Student: The target is a bacterial Lrp/AsnC family transcriptional regulator.

Target sequence: MSDKIDDIDVRLLEILQKRGRMKRNELAERVGLTTPAVSERMRKMEEKGIIKGYGAVTDARKLHLDMTAFIFVISESSRFYPSIIRQAENEVEIQECHAITGGGSHLLKVRTRNTASLEKLLGRIQSWQGVLSTRTNIVLSSPKETTAVTLAHLKNRQKEDE

Starting binder: GEAEIQRQINQIALAIKFGEKSVPKGYRIDLEGLRKFVEYVGKRIRNPKQRARLNALEARLKVLMKKHDAVMAAKAAQ

In silico complex, binder last:
């Protein structure tokens, strides 16, 4: 049993990142395997955490979340980072929390219903222990937004296996 | 096209509205990026109603940017 991702696994991931609902028998046809062989490969990738899960990709604006923003959090010191992360985890309007370099300690991607709800969320973030200040960048358009990651570097692994 | 420009004008309006509520409370907002986007949209407008709305929004943004600068300067002096 191989622990490495091979070309077939990469092909499965390419398909699944775009069409996560594709049935296993169709996946099998596309990669030239039996359905049980595809299922076993998927099970291994799920077990290893390469496939973290499956979910619907939704259009937030059609769900009436009109405001998207990035909020840079400036913290007093790194000792507050666990508290900031925990507070971000508890806010459903915060979609992403990243530790970053530059002008702040953390970057939050938020989606809220309207301007009033964004202002209220910002007020709560400003009140978190250890938060000195914030800087807010309002998203004006999102011409590209995807959950898919490039797999190109994994295809070249077979050719670069030295 | 015209529908994409309308969506962009609507987002500009939302960003300005948020800023008008938040700047007096001392929150820092990237308004220079918003100003640049207003310029970008403005160069693409062909519809006179869209032009009139963007002009009104630009006037509001100029006032907002002056207020933001004043509030941020006052906070830096503390």
């Amino acid at each position: 049993m191989s622990d490495k991702i091979d070309d077939i696994d990469v092909r499965l991931l390419e398909i699944l990142q775009k069409r996560g609902r594709m049935k296993r028998n169709e996946l099998a046809e596309r990669v030239g395997l039996t359905t049980p062989a595809v299922s076993e490969r998927m099970r291994k990738m799920e077990e290893k955490g390469i496939i973290k899960g499956y979910g619907a990709v939704t259009d937030a604006r059609k769900l009436h979340l009109d405001m998207t923003a990035f909020i840079f959090v400036i913290s007093e010191s790194s000792r507050f980072y666990p508290s900031i992360i925990r507070q971000a985890e508890n806010e459903v309007e915060i979609q992403e929390c990243h530790a970053i370099t530059g002008g702040g300690s953390h970057l939050l991607k938020v989606r809220t219903r309207n301007t009033a709800s964004l202002e209220k969320l910002l007020g709560r973030i400003q009140s978190w222990q250890g938060v000195l200040s914030t800087r807010t960048n309002i998203v004006l358009s999102s011409p590209k937004e995807t959950t898919a990651v490039t797999l190109a570097h994994l295809k070249n692994r077979q050719k670069e296996d030295e | 096209g015209e529908a994409e420009i309308q969506r962009q004008i609507n987002q500009i309006a939302l960003a300005i509205k948020f800023g008008e509520k938040s700047v007096p409370k001392g929150y820092r907002i990237d308004l220079e990026g918003l100003r640049k986007f207003v310029e970008y949209v403005g160069k693409r407008i062909r519809n006179p109603k869209q032009r009139a709305r963007l002009n009104a929004l630009e006037a509001r943004l100029k006032v907002l940017m002056k207020k933001h600068d004043a509030v941020m300067a006052a906070k830096a002096a503390q």

Tutor: All structures and outcomes here are computed predictions, not measurements.

Student: What does S to I at position 22 of the binder do?

Tutor: It is predicted to strengthen binding, and the variant becomes the current lead. In the binder's first helix, S22 only grazes target E119, whereas isoleucine rests against it, probably covering the nonpolar part of that side chain. Binder K21 also gains contact with target T115 and E119, while binder L14 and K25 lose some packing.

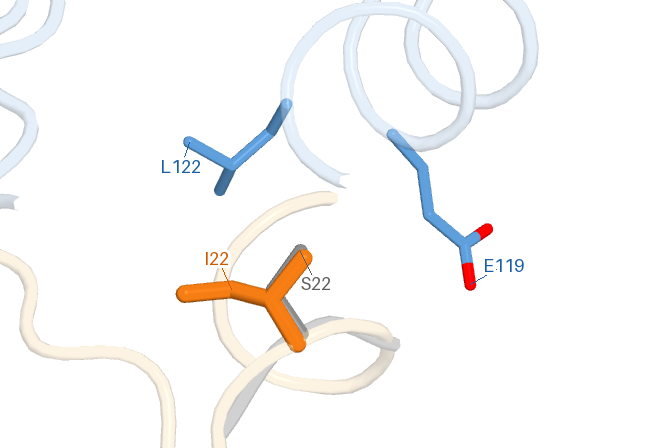
S to I at position 22 near target E119 and L122, with the old side chain gray, the new one orange and target residues blue. In every panel, a dashed line is a polar contact in that particular model; the text follows the consensus of the predictions, so the two can differ.

Student: And R to D at position 28, in the loop?

Tutor: Predicted binding is improved, so this substitution is carried forward too. Both residues lie against target R135 and form a backbone hydrogen bond with target T136. Aspartate adds a salt bridge to R135, plausibly turning repulsion into attraction.

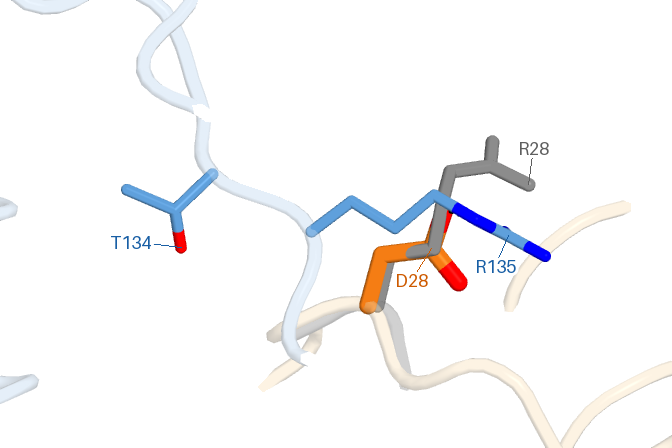
R to D at position 28, with target T134 and R135.

Student: What about I to Q at position 22?

Tutor: That is predicted to be strongly deleterious. In the current lead, I22 touches target L122 as well as E119. Glutamine keeps only E119, suggesting that a polar amide is a poor partner for the leucine.

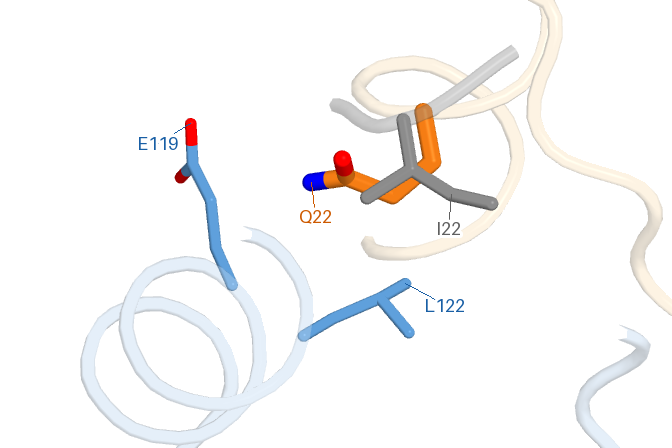
I to Q at position 22, with target E119 and L122.

Student: Suppose D to A at position 28 comes with I to V at position 29?

Tutor: Predicted binding is reduced. Alanine keeps the backbone bond but cannot form a salt bridge with target R135, and binder D30 loses its own bridge there. Valine trims the already faint contacts at position 29. The lost charge is a likely cause, though this trial cannot separate the substitutions.

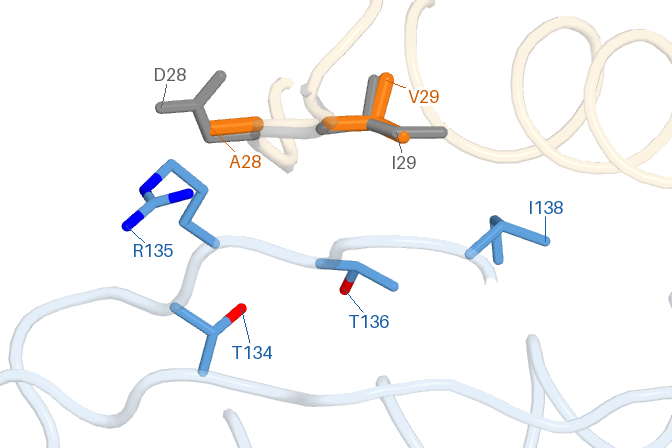
D to A at position 28 and I to V at position 29, with target T134, R135, T136 and I138.

Student: How does F to L at position 37, in the second helix, fare?

Tutor: It is predicted to weaken binding. Either side chain meets target L140, so the contacts leave the difference unexplained. Perhaps the larger ring covers it better.

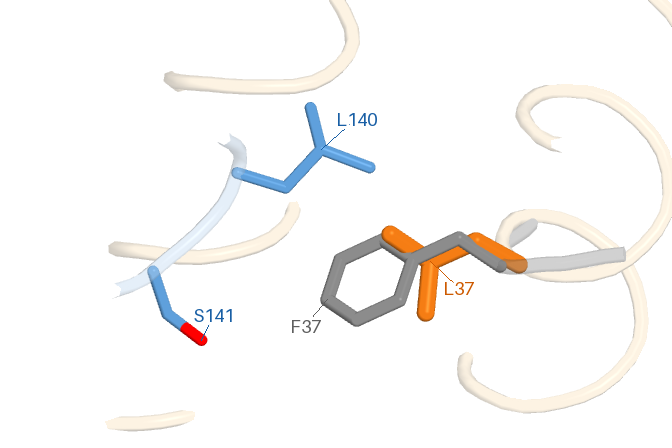
F to L at position 37, with target L140 and S141.

Student: And I to N at position 22?

Tutor: The substitution is predicted to be deleterious. Like glutamine, asparagine stays against target E119 but loses L122. A new salt bridge from binder K21 to E119 apparently does not compensate.

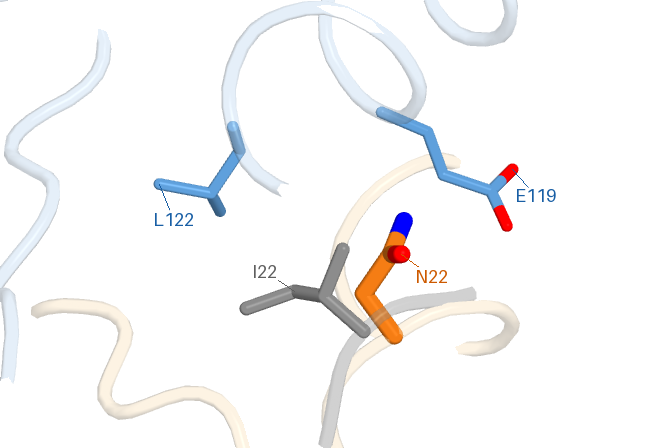
I to N at position 22, with target E119 and L122.

Student: What follows from Y to N at position 27 with I to Y at position 29?

Tutor: Predicted binding is greatly reduced. Binder Y27 lies across target L122, G123 and Q126, while asparagine offers just a hydrogen bond to Q126. The new Y29 presses against target T136 and I138, but binder D28 and D30 lose their backbone bonds to T136. Either substitution could be displacing the loop.

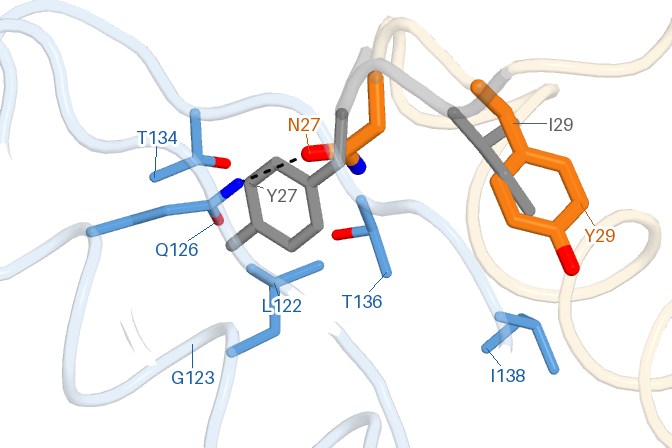
Y to N at position 27 and I to Y at position 29, with target L122, G123, Q126, T134, T136 and I138.

Student: What about I to H at position 22?

Tutor: It is predicted to weaken binding sharply. Isoleucine sits against target E119 and L122, but the histidine variant cannot be placed reliably, so there are no new contacts to interpret.

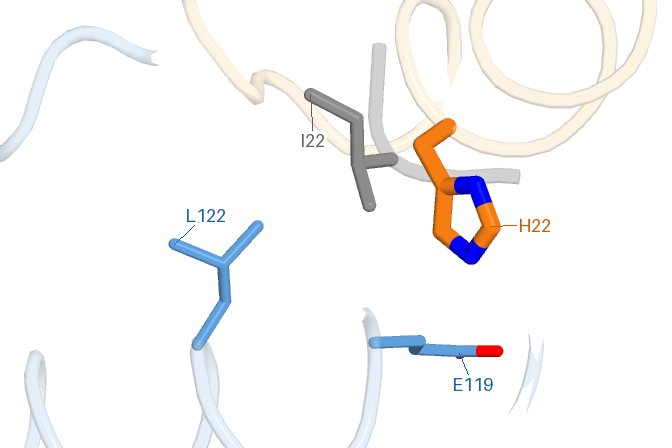
I to H at position 22, with target E119 and L122.

Student: And K to R at position 21 with Y to W at position 40?

Tutor: The pair is predicted to be roughly neutral and is not kept. Arginine retains lysine's contacts with target T115 and E119, adds a hydrogen bond and a salt bridge to them respectively, and reaches target A116. Neither residue at position 40 steadily touches the target. Extra contacts need not mean a better prediction.

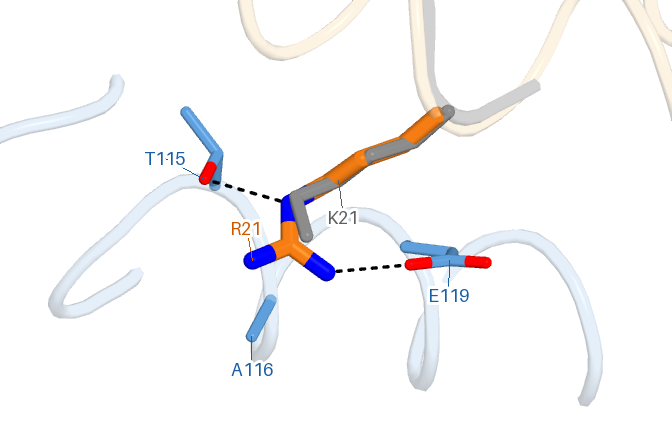
K to R at position 21, with target T115, A116 and E119.

Student: What does A to V at position 15 do?

Tutor: Predicted binding is reduced. Both residues touch target I138 from the first helix, but with valine, binder F18 loses target T136 and binder L34 loses target L140. The branched side chain may wedge the surfaces apart.

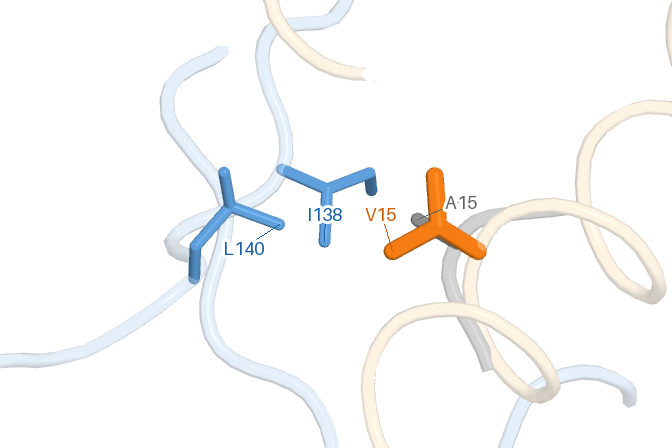
A to V at position 15, with target I138 and L140.

Student: How about L to F at position 14 plus Y to P at position 27?

Tutor: Together they are predicted to be strongly deleterious. Phenylalanine keeps target M67 and adds D66, while proline keeps target L122 and Q126 but loses G123. Although contacts appear elsewhere, proline removes a broad ring and constrains the loop. That may be the cost, but the bulkier F14 could share the blame.

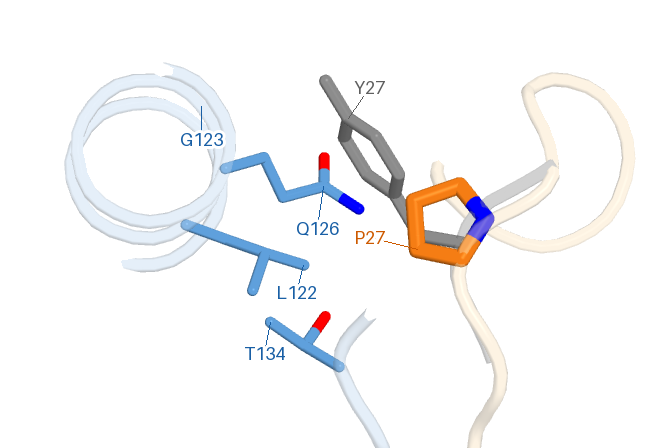
Y to P at position 27, with target L122, G123, Q126 and T134.

Student: And D to M at position 28?

Tutor: This is predicted to weaken binding. Methionine preserves the packing on target R135 and the backbone bond to target T136, yet the salt bridges from binder positions 28 and 30 disappear. As a lone substitution, it points more directly to the value of negative charge here.

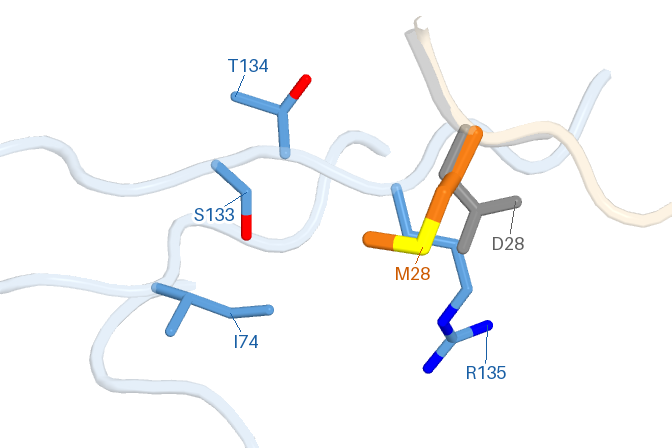
D to M at position 28, with target I74, S133, T134 and R135.

Student: What happens with I to V at position 22 and K to N at position 25?

Tutor: Predicted binding is much reduced. Valine is nonpolar but shorter, and touches target E119 without reaching L122. Asparagine gives up binder K25's salt bridge and merely brushes E119. Both losses may contribute.

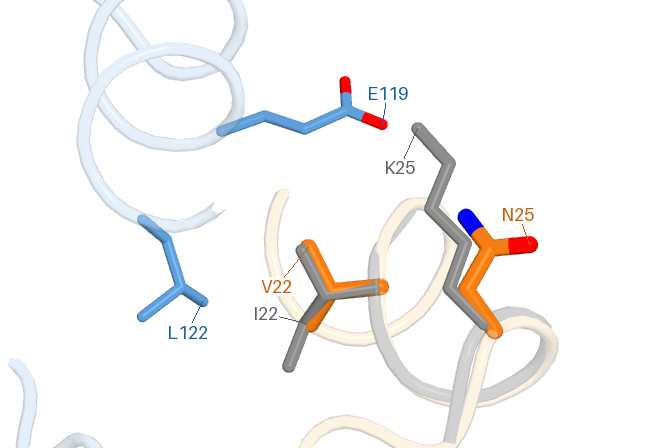
I to V at position 22 and K to N at position 25, with target E119 and L122.

Student: And L to D at position 14 with F to M at position 18?

Tutor: Predicted binding is essentially unchanged, and the current lead stays. Aspartate still touches target M67. Methionine, flexible and nonpolar, covers target T115, L118, E119 and I138 as phenylalanine does, missing only T136. Binder I22 loses E119, but gains elsewhere, including a backbone bond from binder D28 to target T134, may offset the losses.

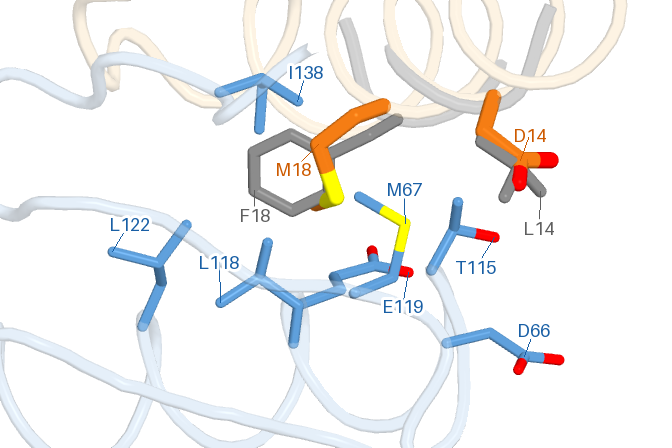
L to D at position 14 and F to M at position 18, with target D66, M67, T115, L118, E119, L122 and I138.

Student: What comes of D to Q at position 28 with F to W at position 37?

Tutor: The pair is predicted to be deleterious. Glutamine holds the backbone bond to target T136 and stays against target R135 but, being uncharged, forms no salt bridge. Tryptophan meets target L140 as phenylalanine does. The missing charge fits the other variants at position 28, though the larger ring may also matter.

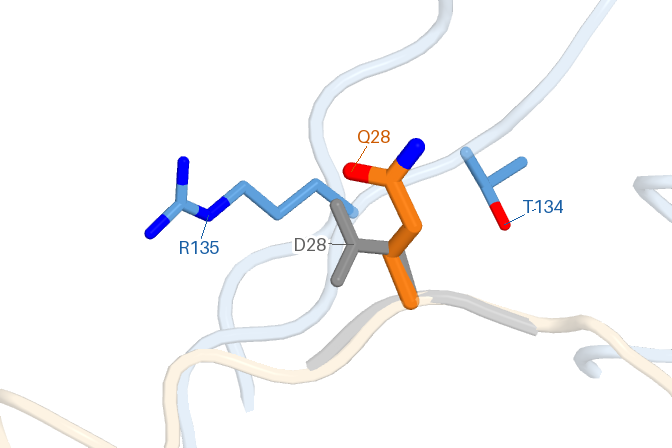
D to Q at position 28, with target T134 and R135.

Student: What about Q to Y at position 8 with K to E at position 17?

Tutor: The combination is predicted to be beneficial, and both join the current lead. In the first helix, Q8 has no lasting target contact, whereas tyrosine reaches target S141. Glutamate keeps lysine's contact with target T115 and adds a hydrogen bond, for which its carboxylate is a good acceptor. Either or both could explain the gain.

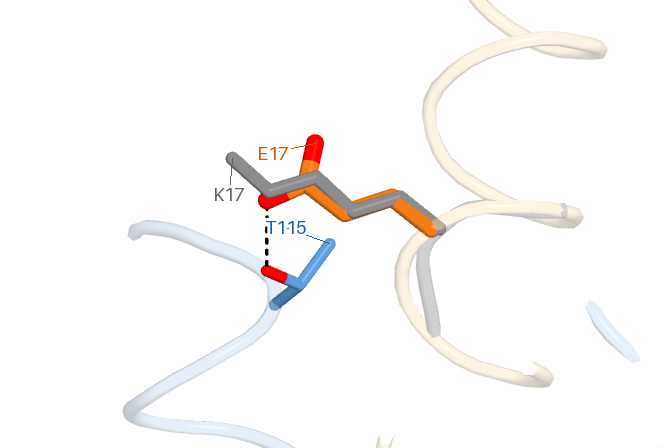
K to E at position 17, with target T115.

Student: And I to Q at position 29?

Tutor: Predicted binding is reduced. Both residues only skim target T136 and I138, so the contacts explain little. Isoleucine may help hold the binder's loop in shape.

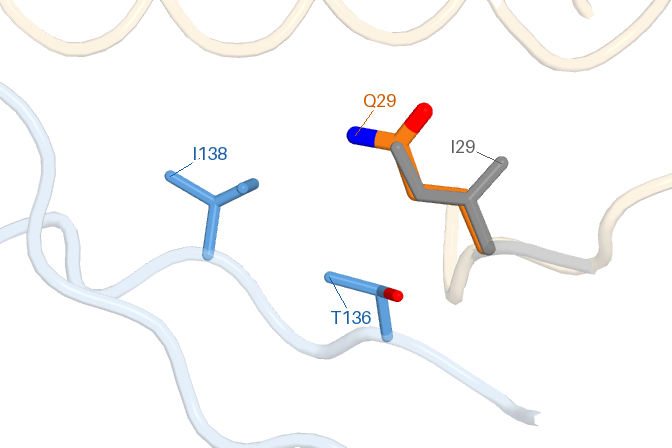
I to Q at position 29, with target T136 and I138.

Student: Which design ranks best overall?

Tutor: The one carrying Y8, E17, I22 and D28. Its predicted binding is greatly improved over the start, and its interface is modelled with confidence.

Final binder: GEAEIQRYINQIALAIEFGEKIVPKGYDIDLEGLRKFVEYVGKRIRNPKQRARLNALEARLKVLMKKHDAVMAAKAAQ

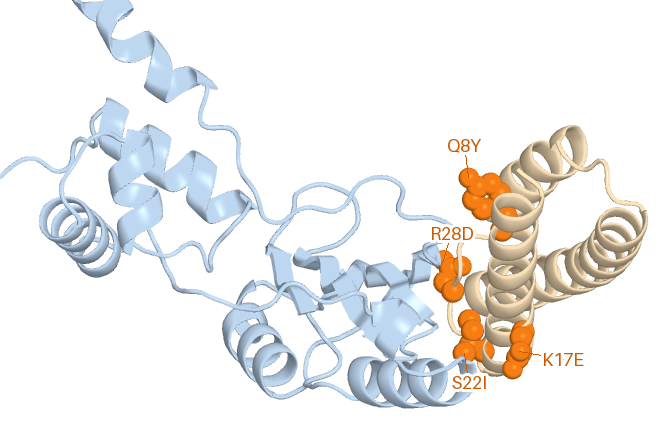
The final complex, with the target pale blue, the binder pale orange and side chains that differ from the start as orange spheres.

Student: So what does this target want from a binder?

Tutor: The predictions favor isoleucine at position 22, nonpolar and long enough to reach target L122, and a negative charge at 28 facing target R135. They also prefer a small residue at 15 against target I138, phenylalanine at 37 against target L140, and isoleucine at 29, in a loop whose backbone bonds to target T136.

Paired substitutions give less certain support for tyrosines at 8 and 27, glutamate at 17, lysine at 25 beside target E119, and a large nonpolar residue at 18. The predictions argue against polar residues at 22, losing the charge at 28, added bulk at 15 and disturbing the loop's backbone bonds.